Target, a barstar family protein from Pseudomonadota: MIDAIEAKGIAEECRRSGWLVIVLSEKIASKNQFFDAVRDNCPLDPPLQSNRSWDALADSLWSGLDEVDNERIVIFWPDSDRMVAAEPDAYAIATDIFEDLCASLADSNVTASRAKILLVFKIKN

Starting nanobody, numbered sequentially along the chain: ELQLVESGGGLVQAGGSLTVSCAASGFPSNTILMHWSRQAPGKERELVATIFGDGGIYYADTVKGRFTISRDNAKNTLYLQMNSLKPEDTAMYYCARLTDGPFGELYWGQGTQVTVSG

The two are predicted to dock like this:
């Protein structure tokens, strides 16, 4: 987990270096809010039609990230402590999805494009 | 086993120059992100300079044109060359590196003091 000062510096550097920079919505505390934040901020293929299926979110996000031209992607997850406190089981699933995405996008045998680096930062406030 | 050790701090006159360094142990030499931050007495920590694994560099507006970040991968060492030093540059200087893991975290050194008099 990093602080807001670190996050701002990293994000600015990543933008200048041609990374795709994704900043999730602030104050995510629930599964529903996490789905809305992903829908609002991430490339998705296909678009999410509901906030119910974690598998649909994982598949849609994987495809969306694989399809962008960027080989380096960073996601900032603000105030993740809110979600771990309010809905720890949903937080664990969301965390596992990001871990799996980092691993699968790095595997050139799985991606439709070149292997990619995905970094995910949890921001503390 | 992870360790970052800053060195090269000291007392310097305004207008002078100083280089601080940060030797790393247990980190890969190709760390994706490395940076210098500083904290002056009574102030919040401030990002000073960042060097990215692909060569991208960022400087805070307060140091642009005066400070240079660089690295020596063979020595696994990060540098900050500070020129045209001002009393306002007086601070504890910290290096940081991105750690391995599923989520990004920064590992911090203990710091080296830079004091600019005059």
């Amino acid at each position: 987990m990093i602080d807001a000062i670190e996050a701002k510096g990293i994000a600015e550097e990543c933008r200048r270096s041609g990374w795709l920079v994704i900043v999730l919505s602030e104050k995510i505390a629930s599964k529903n809010q996490f789905f809305d934040a992903v829908r609002d901020n991430c490339p998705l293929d296909p678009p999410l039609q509901s906030n119910r299926s974690w598998d649909a979110l994982a598949d849609s996000l994987w495809s969306g990230l694989d399809e962008v031209d960027n080989e380096r992607i960073v996601i900032f997850w603000p105030d993740s402590d809110r979600m771990v406190a309010a809905e720890p089981d949903a937080y664990a699933i969301a965390t596992d999805i990001f871990e799996d995405l980092c691993a699968s996008l790095a595997d050139s045998n799985v991606t439709a494009s070149r292997a990619k680096i995905l970094l995910v930062f949890k921001i503390k406030n | 086993e992870l360790q970052l050790v800053e060195s090269g701090g000291g007392l310097v006159q305004a207008g002078g120059s100083l280089t601080v360094s940060c030797a790393a142990s247990g980190f890969p030499s190709n760390t994706i992100l490395m940076h210098w931050s500083r904290q002056a007495p009574g102030k919040e920590r401030e990002l000073v300079a960042t060097i990215f694994g692909d060569g991208g560099i960022y400087y805070a507006d307060t140091v642009k044109g005066r400070f240079t970040i660089s690295r020596d991968n063979a020595k696994n060492t990060l540098y900050l060359q500070m020129n045209s030093l001002k009393p306002e540059d007086t601070a504890m200087y910290y290096c940081a590196r991105l750690t391995d893991g599923p989520f990004g975290e920064l590992y911090w050194g203990q710091g080296t003091q830079v004091t600019v008099s005059g």

All structures here are computed models, and all binding outcomes are predictions drawn from them, not measurements.

## Variant 1: position 102

Would swapping the binder's proline 102 to glycine, in CDR3, be worth keeping?

Result: No, predicted binding declines. Pro102 rests against the target's Glu99, whereas glycine only grazes the target's Cys102, and the binder's Thr50 loses contact with target Glu13. Proline's ring may supply both contact surface and loop rigidity. The starting design remains the reference, the best design so far.

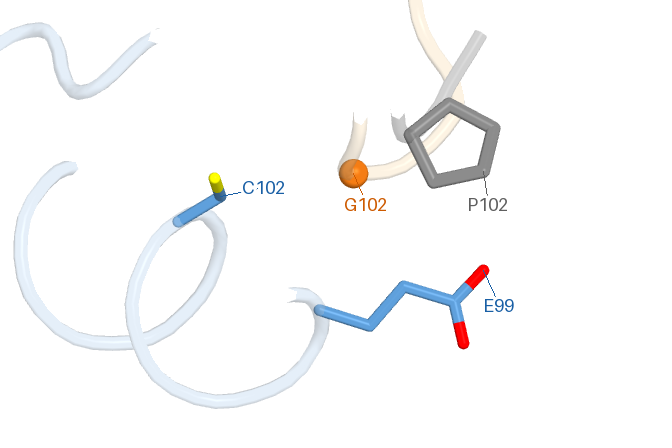
Proline 102 to glycine near target Glu99 and Cys102, with the old side chain gray, the new one orange and target residues blue. The close-ups each come from a single predicted structure, whose polar contacts are dashed; some don't hold up in repeat predictions, and the text doesn't count them.

## Variant 2: position 53

Does binding survive glycine 53 to phenylalanine, in CDR2, intact?

Result: Yes, predicted binding is about the same. Neither residue makes a consistent contact with the target, so the added ring seems to contribute nothing here. The swap is not kept.

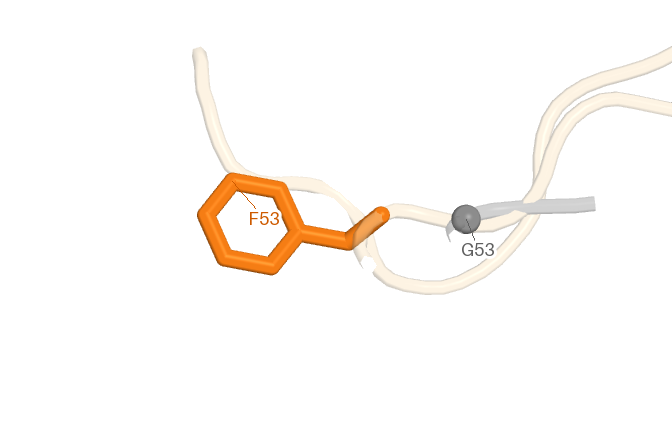
Glycine 53 to phenylalanine, with no target residue close enough to draw.

## Variant 3: positions 99 and 103

How does a CDR3 variant with threonine 99 to valine and phenylalanine 103 to glycine stack up against the reference?

Result: Far behind in predicted binding, with no reliable bound arrangement. In the reference, Thr99 has no lasting contact, but Phe103 nestles among the target's Thr95, Phe98, Glu99, Val120 and Lys122. Removing that ring is the likelier cause, though the swaps are not tested separately.

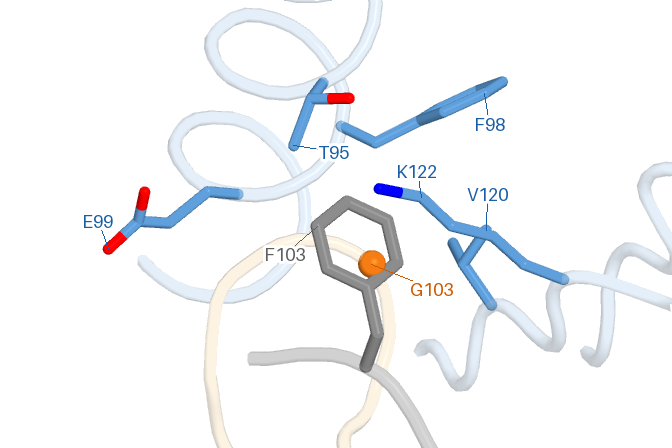
Phenylalanine 103 to glycine, with target Thr95, Phe98, Glu99, Val120 and Lys122.

## Variant 4: positions 57 and 98

What do isoleucine 57 to lysine, in CDR2, and leucine 98 to tryptophan, in CDR3, do to complex formation?

Result: It is predicted to be strongly disfavoured, and the binder cannot be placed with confidence. In the reference, Ile57 has a backbone hydrogen bond with the target's Glu13, while Leu98 lies against Leu119 and Phe121 on a target strand. Tryptophan may be too bulky for that hydrophobic patch, but the lysine could also contribute.

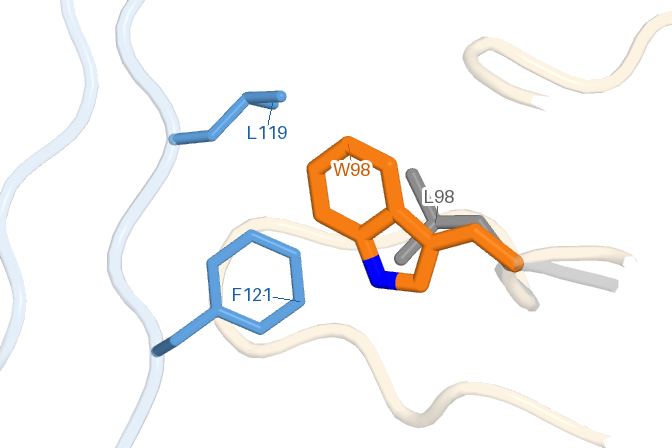
Leucine 98 to tryptophan, with target Leu119 and Phe121.

## Variant 5: positions 56 and 104

Would glycine 56 to glutamine, in CDR2, and glycine 104 to serine, in CDR3, be worth adopting?

Result: No, predicted binding falls sharply, and no dependable complex emerges. Gly56 in the reference only brushes the target's Glu13 and Ser17, while Gly104 forms a backbone-to-backbone hydrogen bond with target Val120. A polar serine may suit this hydrophobic strand poorly, or glutamine may crowd the target's helix.

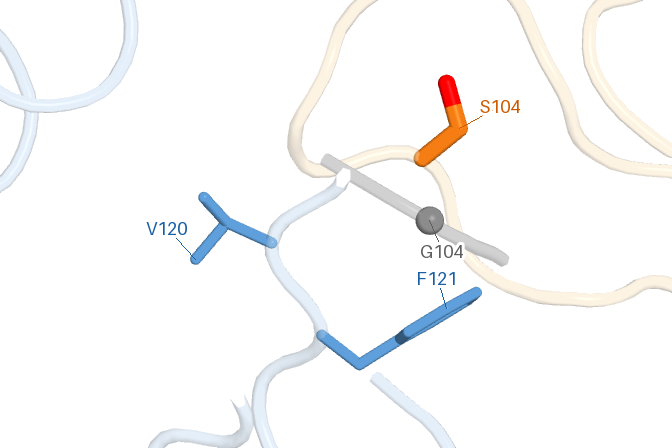
Glycine 104 to serine, with target Val120 and Phe121.

## Variant 6: positions 50 and 105

Does binding withstand threonine 50 to tyrosine, in CDR2, with glutamate 105 to isoleucine, in CDR3?

Result: No, it is predicted to weaken greatly, leaving the binder's placement uncertain. The reference's small Thr50 sits against Glu13 on the target's helix, and its Glu105 hydrogen-bonds to the backbone of target Met1. Tyrosine may not fit beside the helix, and isoleucine's side chain cannot make that bond, but neither effect is isolated.

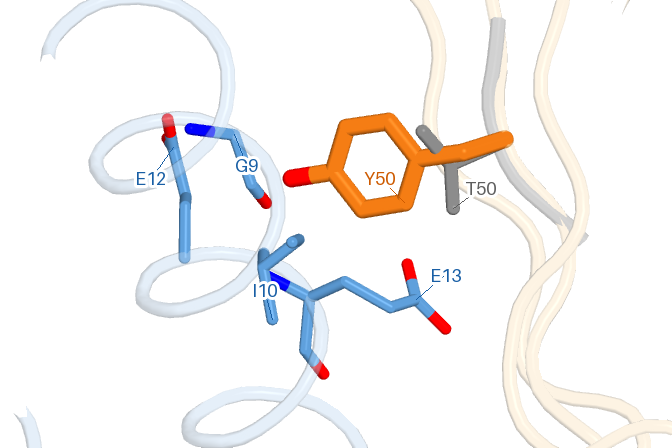
Threonine 50 to tyrosine, with the variant overlaid on the earlier design's pose, beside target Gly9, Ile10, Glu12 and Glu13.

## Variant 7: positions 103 and 106

How does a CDR3 variant with phenylalanine 103 to histidine and leucine 106 to tyrosine compare with the reference?

Result: Its predicted binding trails far behind, without a trustworthy bound structure. Histidine is smaller and more polar than phenylalanine, so it may fill the site by target Phe98 and Val120 poorly. Tyrosine could also disturb the place where Leu106 meets the target's Ile2 and Glu6.

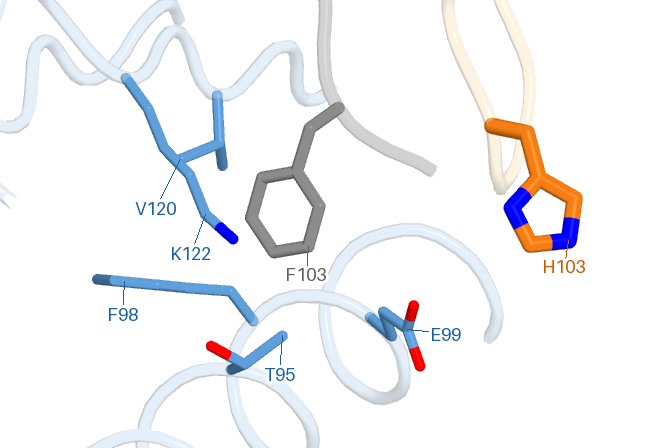
Phenylalanine 103 to histidine, with the variant overlaid on the earlier design's pose, among target Thr95, Phe98, Glu99, Val120 and Lys122.

## Variant 8: positions 32 and 58

How do isoleucine 32 to threonine, in CDR1, and tyrosine 58 to lysine, in CDR2, affect complex formation?

Result: It is predicted to be disfavoured. Threonine keeps Ile32's contact with target Leu119 but loses target Trp19. Tyr58 lies across the target's Glu12, Glu13 and Arg16, with a backbone hydrogen bond to Glu13, whereas lysine only skims Glu13 and Arg16. A positive charge near these glutamates apparently does not repay the packing lost at the two positions.

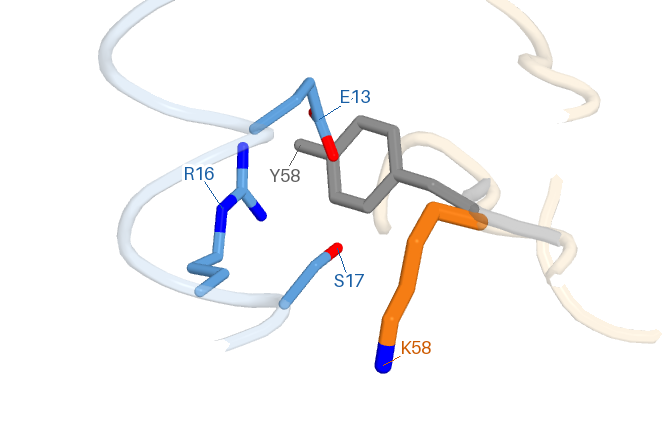
Tyrosine 58 to lysine, with the old binder overlaid on the new pose, beside target Glu13, Arg16 and Ser17.

## Variant 9: positions 58 and 104

Would tyrosine 58 to phenylalanine, in CDR2, and glycine 104 to proline, in CDR3, be worth keeping?

Result: Yes, predicted binding improves, and this variant replaces the starting design as the reference. Phe58 keeps a ring against the target's Glu13 and Arg16. Pro104 gives up glycine's hydrogen bond to target Val120 but presses against target Leu119 and Phe121.

The binder's Pro102 now makes a backbone hydrogen bond with Val120 and touches target Cys102, and its Phe52 reaches target Ser17. Binder Leu47 and Leu98 lose target Gly9 and Leu119, respectively. Proline's rigid, nonpolar ring plausibly suits the strand, though either swap could account for the gain.

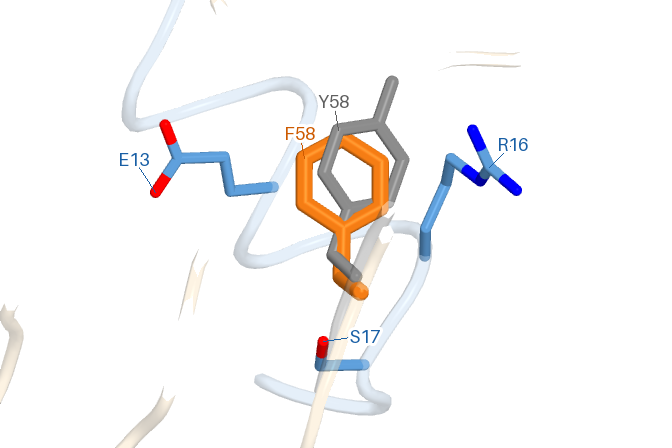
Tyrosine 58 to phenylalanine, with the old binder overlaid on the new pose, beside target Glu13, Arg16 and Ser17.

## Variant 10: positions 98 and 105

Does binding survive leucine 98 to tryptophan and glutamate 105 to valine, both in CDR3?

Result: No, it is predicted to weaken greatly. Leu98 touches the target's Phe121, and tryptophan reaches its Ile2 and Ile10 as well. Valine, however, loses Glu105's hydrogen bond and packing with target Met1. The binder's Ile32 and Phe52 part from target Trp19 and Ser17, and its Trp108 loses a hydrogen bond to target Glu6. The large ring may win local contacts at the expense of the overall fit.

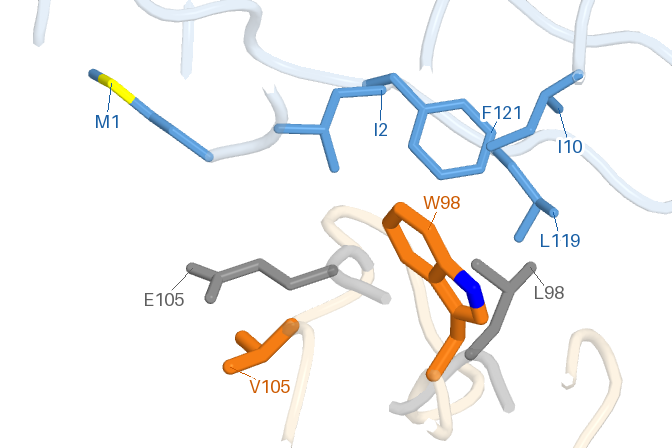
Leucine 98 to tryptophan and glutamate 105 to valine, with target Met1, Ile2, Ile10, Leu119 and Phe121.

## Variant 11: positions 98 and 105

How does leucine 98 to isoleucine, paired with glutamate 105 to valine, stack up against the reference?

Result: Ahead in predicted binding, so it becomes the reference. Ile98 keeps the target's Phe121 and regains its Leu119. Val105 rests against target Met1 without glutamate's hydrogen bond, and the binder's Leu33 gains contact with target Glu13.

Only position 98 differs from variant 10, so isoleucine is clearly preferred to tryptophan here, probably for its size. Whether valine helps or is merely tolerated remains open.

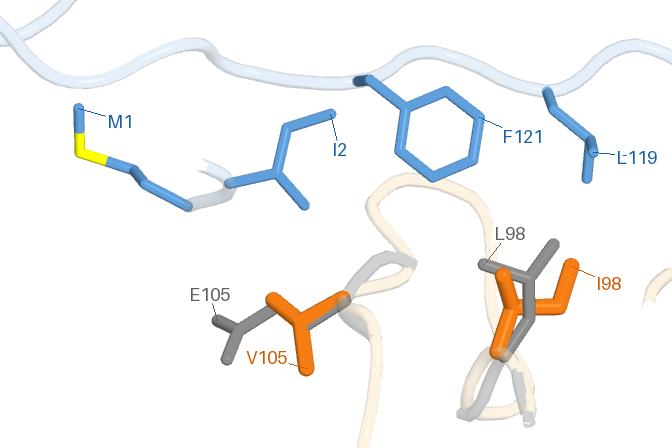
Glutamate 105 to valine and leucine 98 to isoleucine, with target Met1, Ile2, Leu119 and Phe121.

## Variant 12: positions 104 and 105

What do proline 104 to leucine and valine 105 to methionine, both in CDR3, do to complex formation?

Result: It is predicted to be strongly disfavoured, with no convincing docked arrangement. In the reference, Pro104 meets the target's Leu119 and Phe121, and Val105 meets its Met1. Both replacements are hydrophobic but longer and more flexible, which suggests that shape matters at one or both positions.

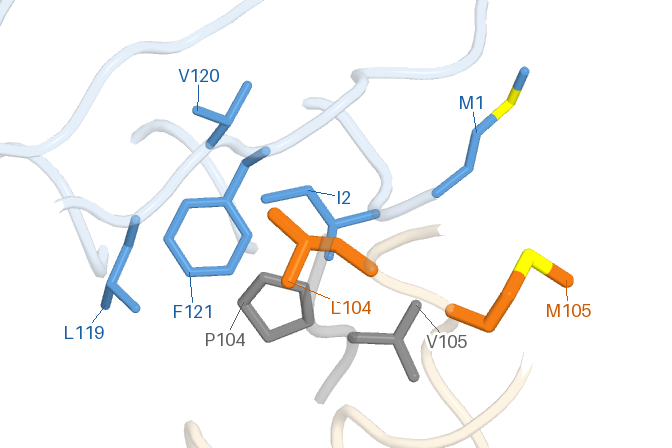
Proline 104 to leucine and valine 105 to methionine, with target Met1, Ile2, Leu119, Val120 and Phe121.

## Variant 13: positions 32 and 54

Would isoleucine 32 to glutamine, in CDR1, and aspartate 54 to tryptophan, in CDR2, be worth adopting?

Result: No, predicted binding declines. Ile32 contacts the target's hydrophobic Trp19, Ile117 and Leu119, of which polar glutamine retains only Ile117. Tryptophan leans on target Arg72 but cannot replace Asp54's salt bridge to it. The binder's Asp61 also loses its salt bridge with target Arg16, and its Leu33 leaves target Glu13. Lost packing and lost charge pairing may both matter.

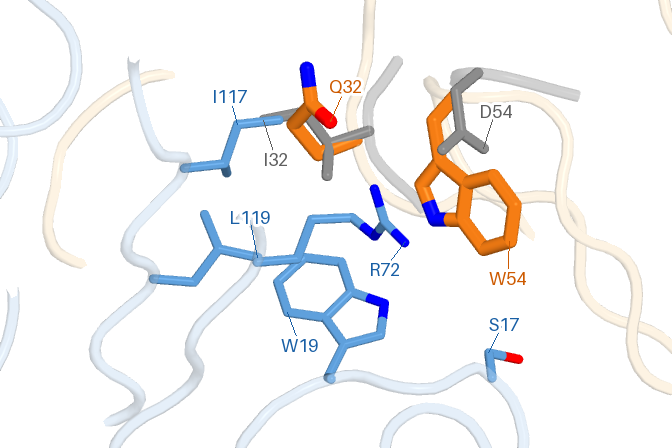
Isoleucine 32 to glutamine and aspartate 54 to tryptophan, with target Ser17, Trp19, Arg72, Ile117 and Leu119.

## Variant 14: position 33

Does binding survive leucine 33 to isoleucine, in CDR1, intact?

Result: Yes, and it is predicted to improve, making this the reference. Leucine touches the target's Glu13, whereas isoleucine touches its Leu119, and the binder's His35 gains a hydrogen bond to Glu13. This lone swap earns the credit. Moving the side chain's branch seems to give it a nonpolar neighbour while freeing the glutamate for a polar partner.

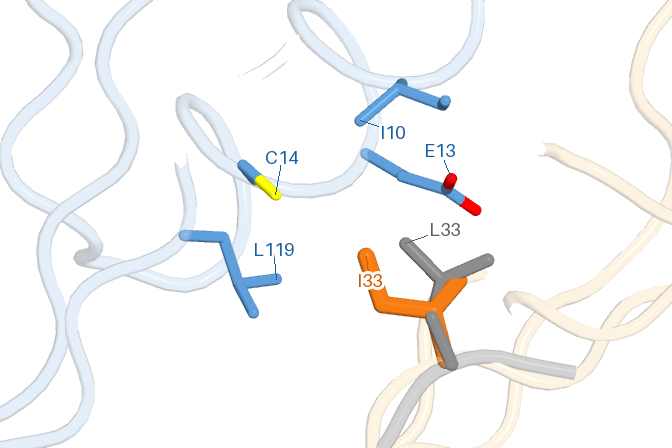
Leucine 33 to isoleucine, with target Ile10, Glu13, Cys14 and Leu119.

## Variant 15: position 53

How does glycine 53 to phenylalanine, in CDR2, compare with the current reference?

Result: Far behind in predicted binding. Gly53 has no consistent contact, but phenylalanine now lies against the target's Trp19, Arg72 and Ile117. The binder's Ile32 loses Trp19 and Ile117, and its Ile33 loses target Leu119. New links from binder His35 to target Glu6, and a salt bridge from binder Arg45 to target Asp3, do not compensate.

The ring appears to displace CDR1 from its hydrophobic patch. The same swap is neutral in variant 2, where it makes no stable contact, so its effect depends on the surrounding design.

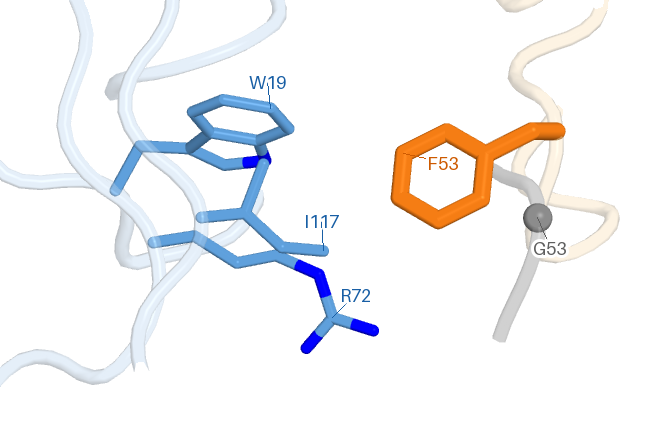
Glycine 53 to phenylalanine, with target Trp19, Arg72 and Ile117.

## What this target wants

The best design is variant 14, which carries Ile33, Phe58, Ile98, Pro104 and Val105. It is predicted to bind far better than the start, with a confidently modelled interface.

Final sequence: ELQLVESGGGLVQAGGSLTVSCAASGFPSNTIIMHWSRQAPGKERELVATIFGDGGIFYADTVKGRFTISRDNAKNTLYLQMNSLKPEDTAMYYCARITDGPFPVLYWGQGTQVTVSG

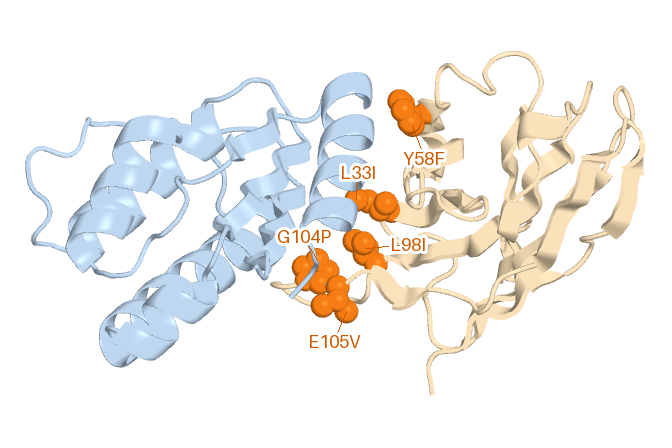
The whole final complex, with the target pale blue, the binder pale orange and side chains that differ from the start as orange spheres.

Along the target's Leu119 to Phe121 strand, the predictions favour compact hydrophobic binder residues: Ile33, Ile98 and Pro104, with Ile32 extending to target Trp19 and Ile117, and Val105 beside target Met1. They also favour keeping the binder's Phe103 as an aromatic anchor among target Trp77, Phe98 and Val120, although it is only ever changed alongside another residue.

Against the target's first helix, the favoured design presents the aromatic Phe52 and Phe58, with hydrogen bonds from His35 and Thr50 to target Glu13 and from Trp108 to target Glu6. Its acidic Asp54 and Asp61 pair with target Arg72 and Arg16.

The predictions argue most directly against tryptophan at binder position 98 and, in the final design, phenylalanine at 53. Paired swaps also cast doubt on polar residues at 32, tyrosine at 50, tryptophan at 54, lysine at 58, glycine or histidine at 103, and serine or leucine at 104. Overall, they favour modest changes of shape that preserve neighbouring contacts over added bulk.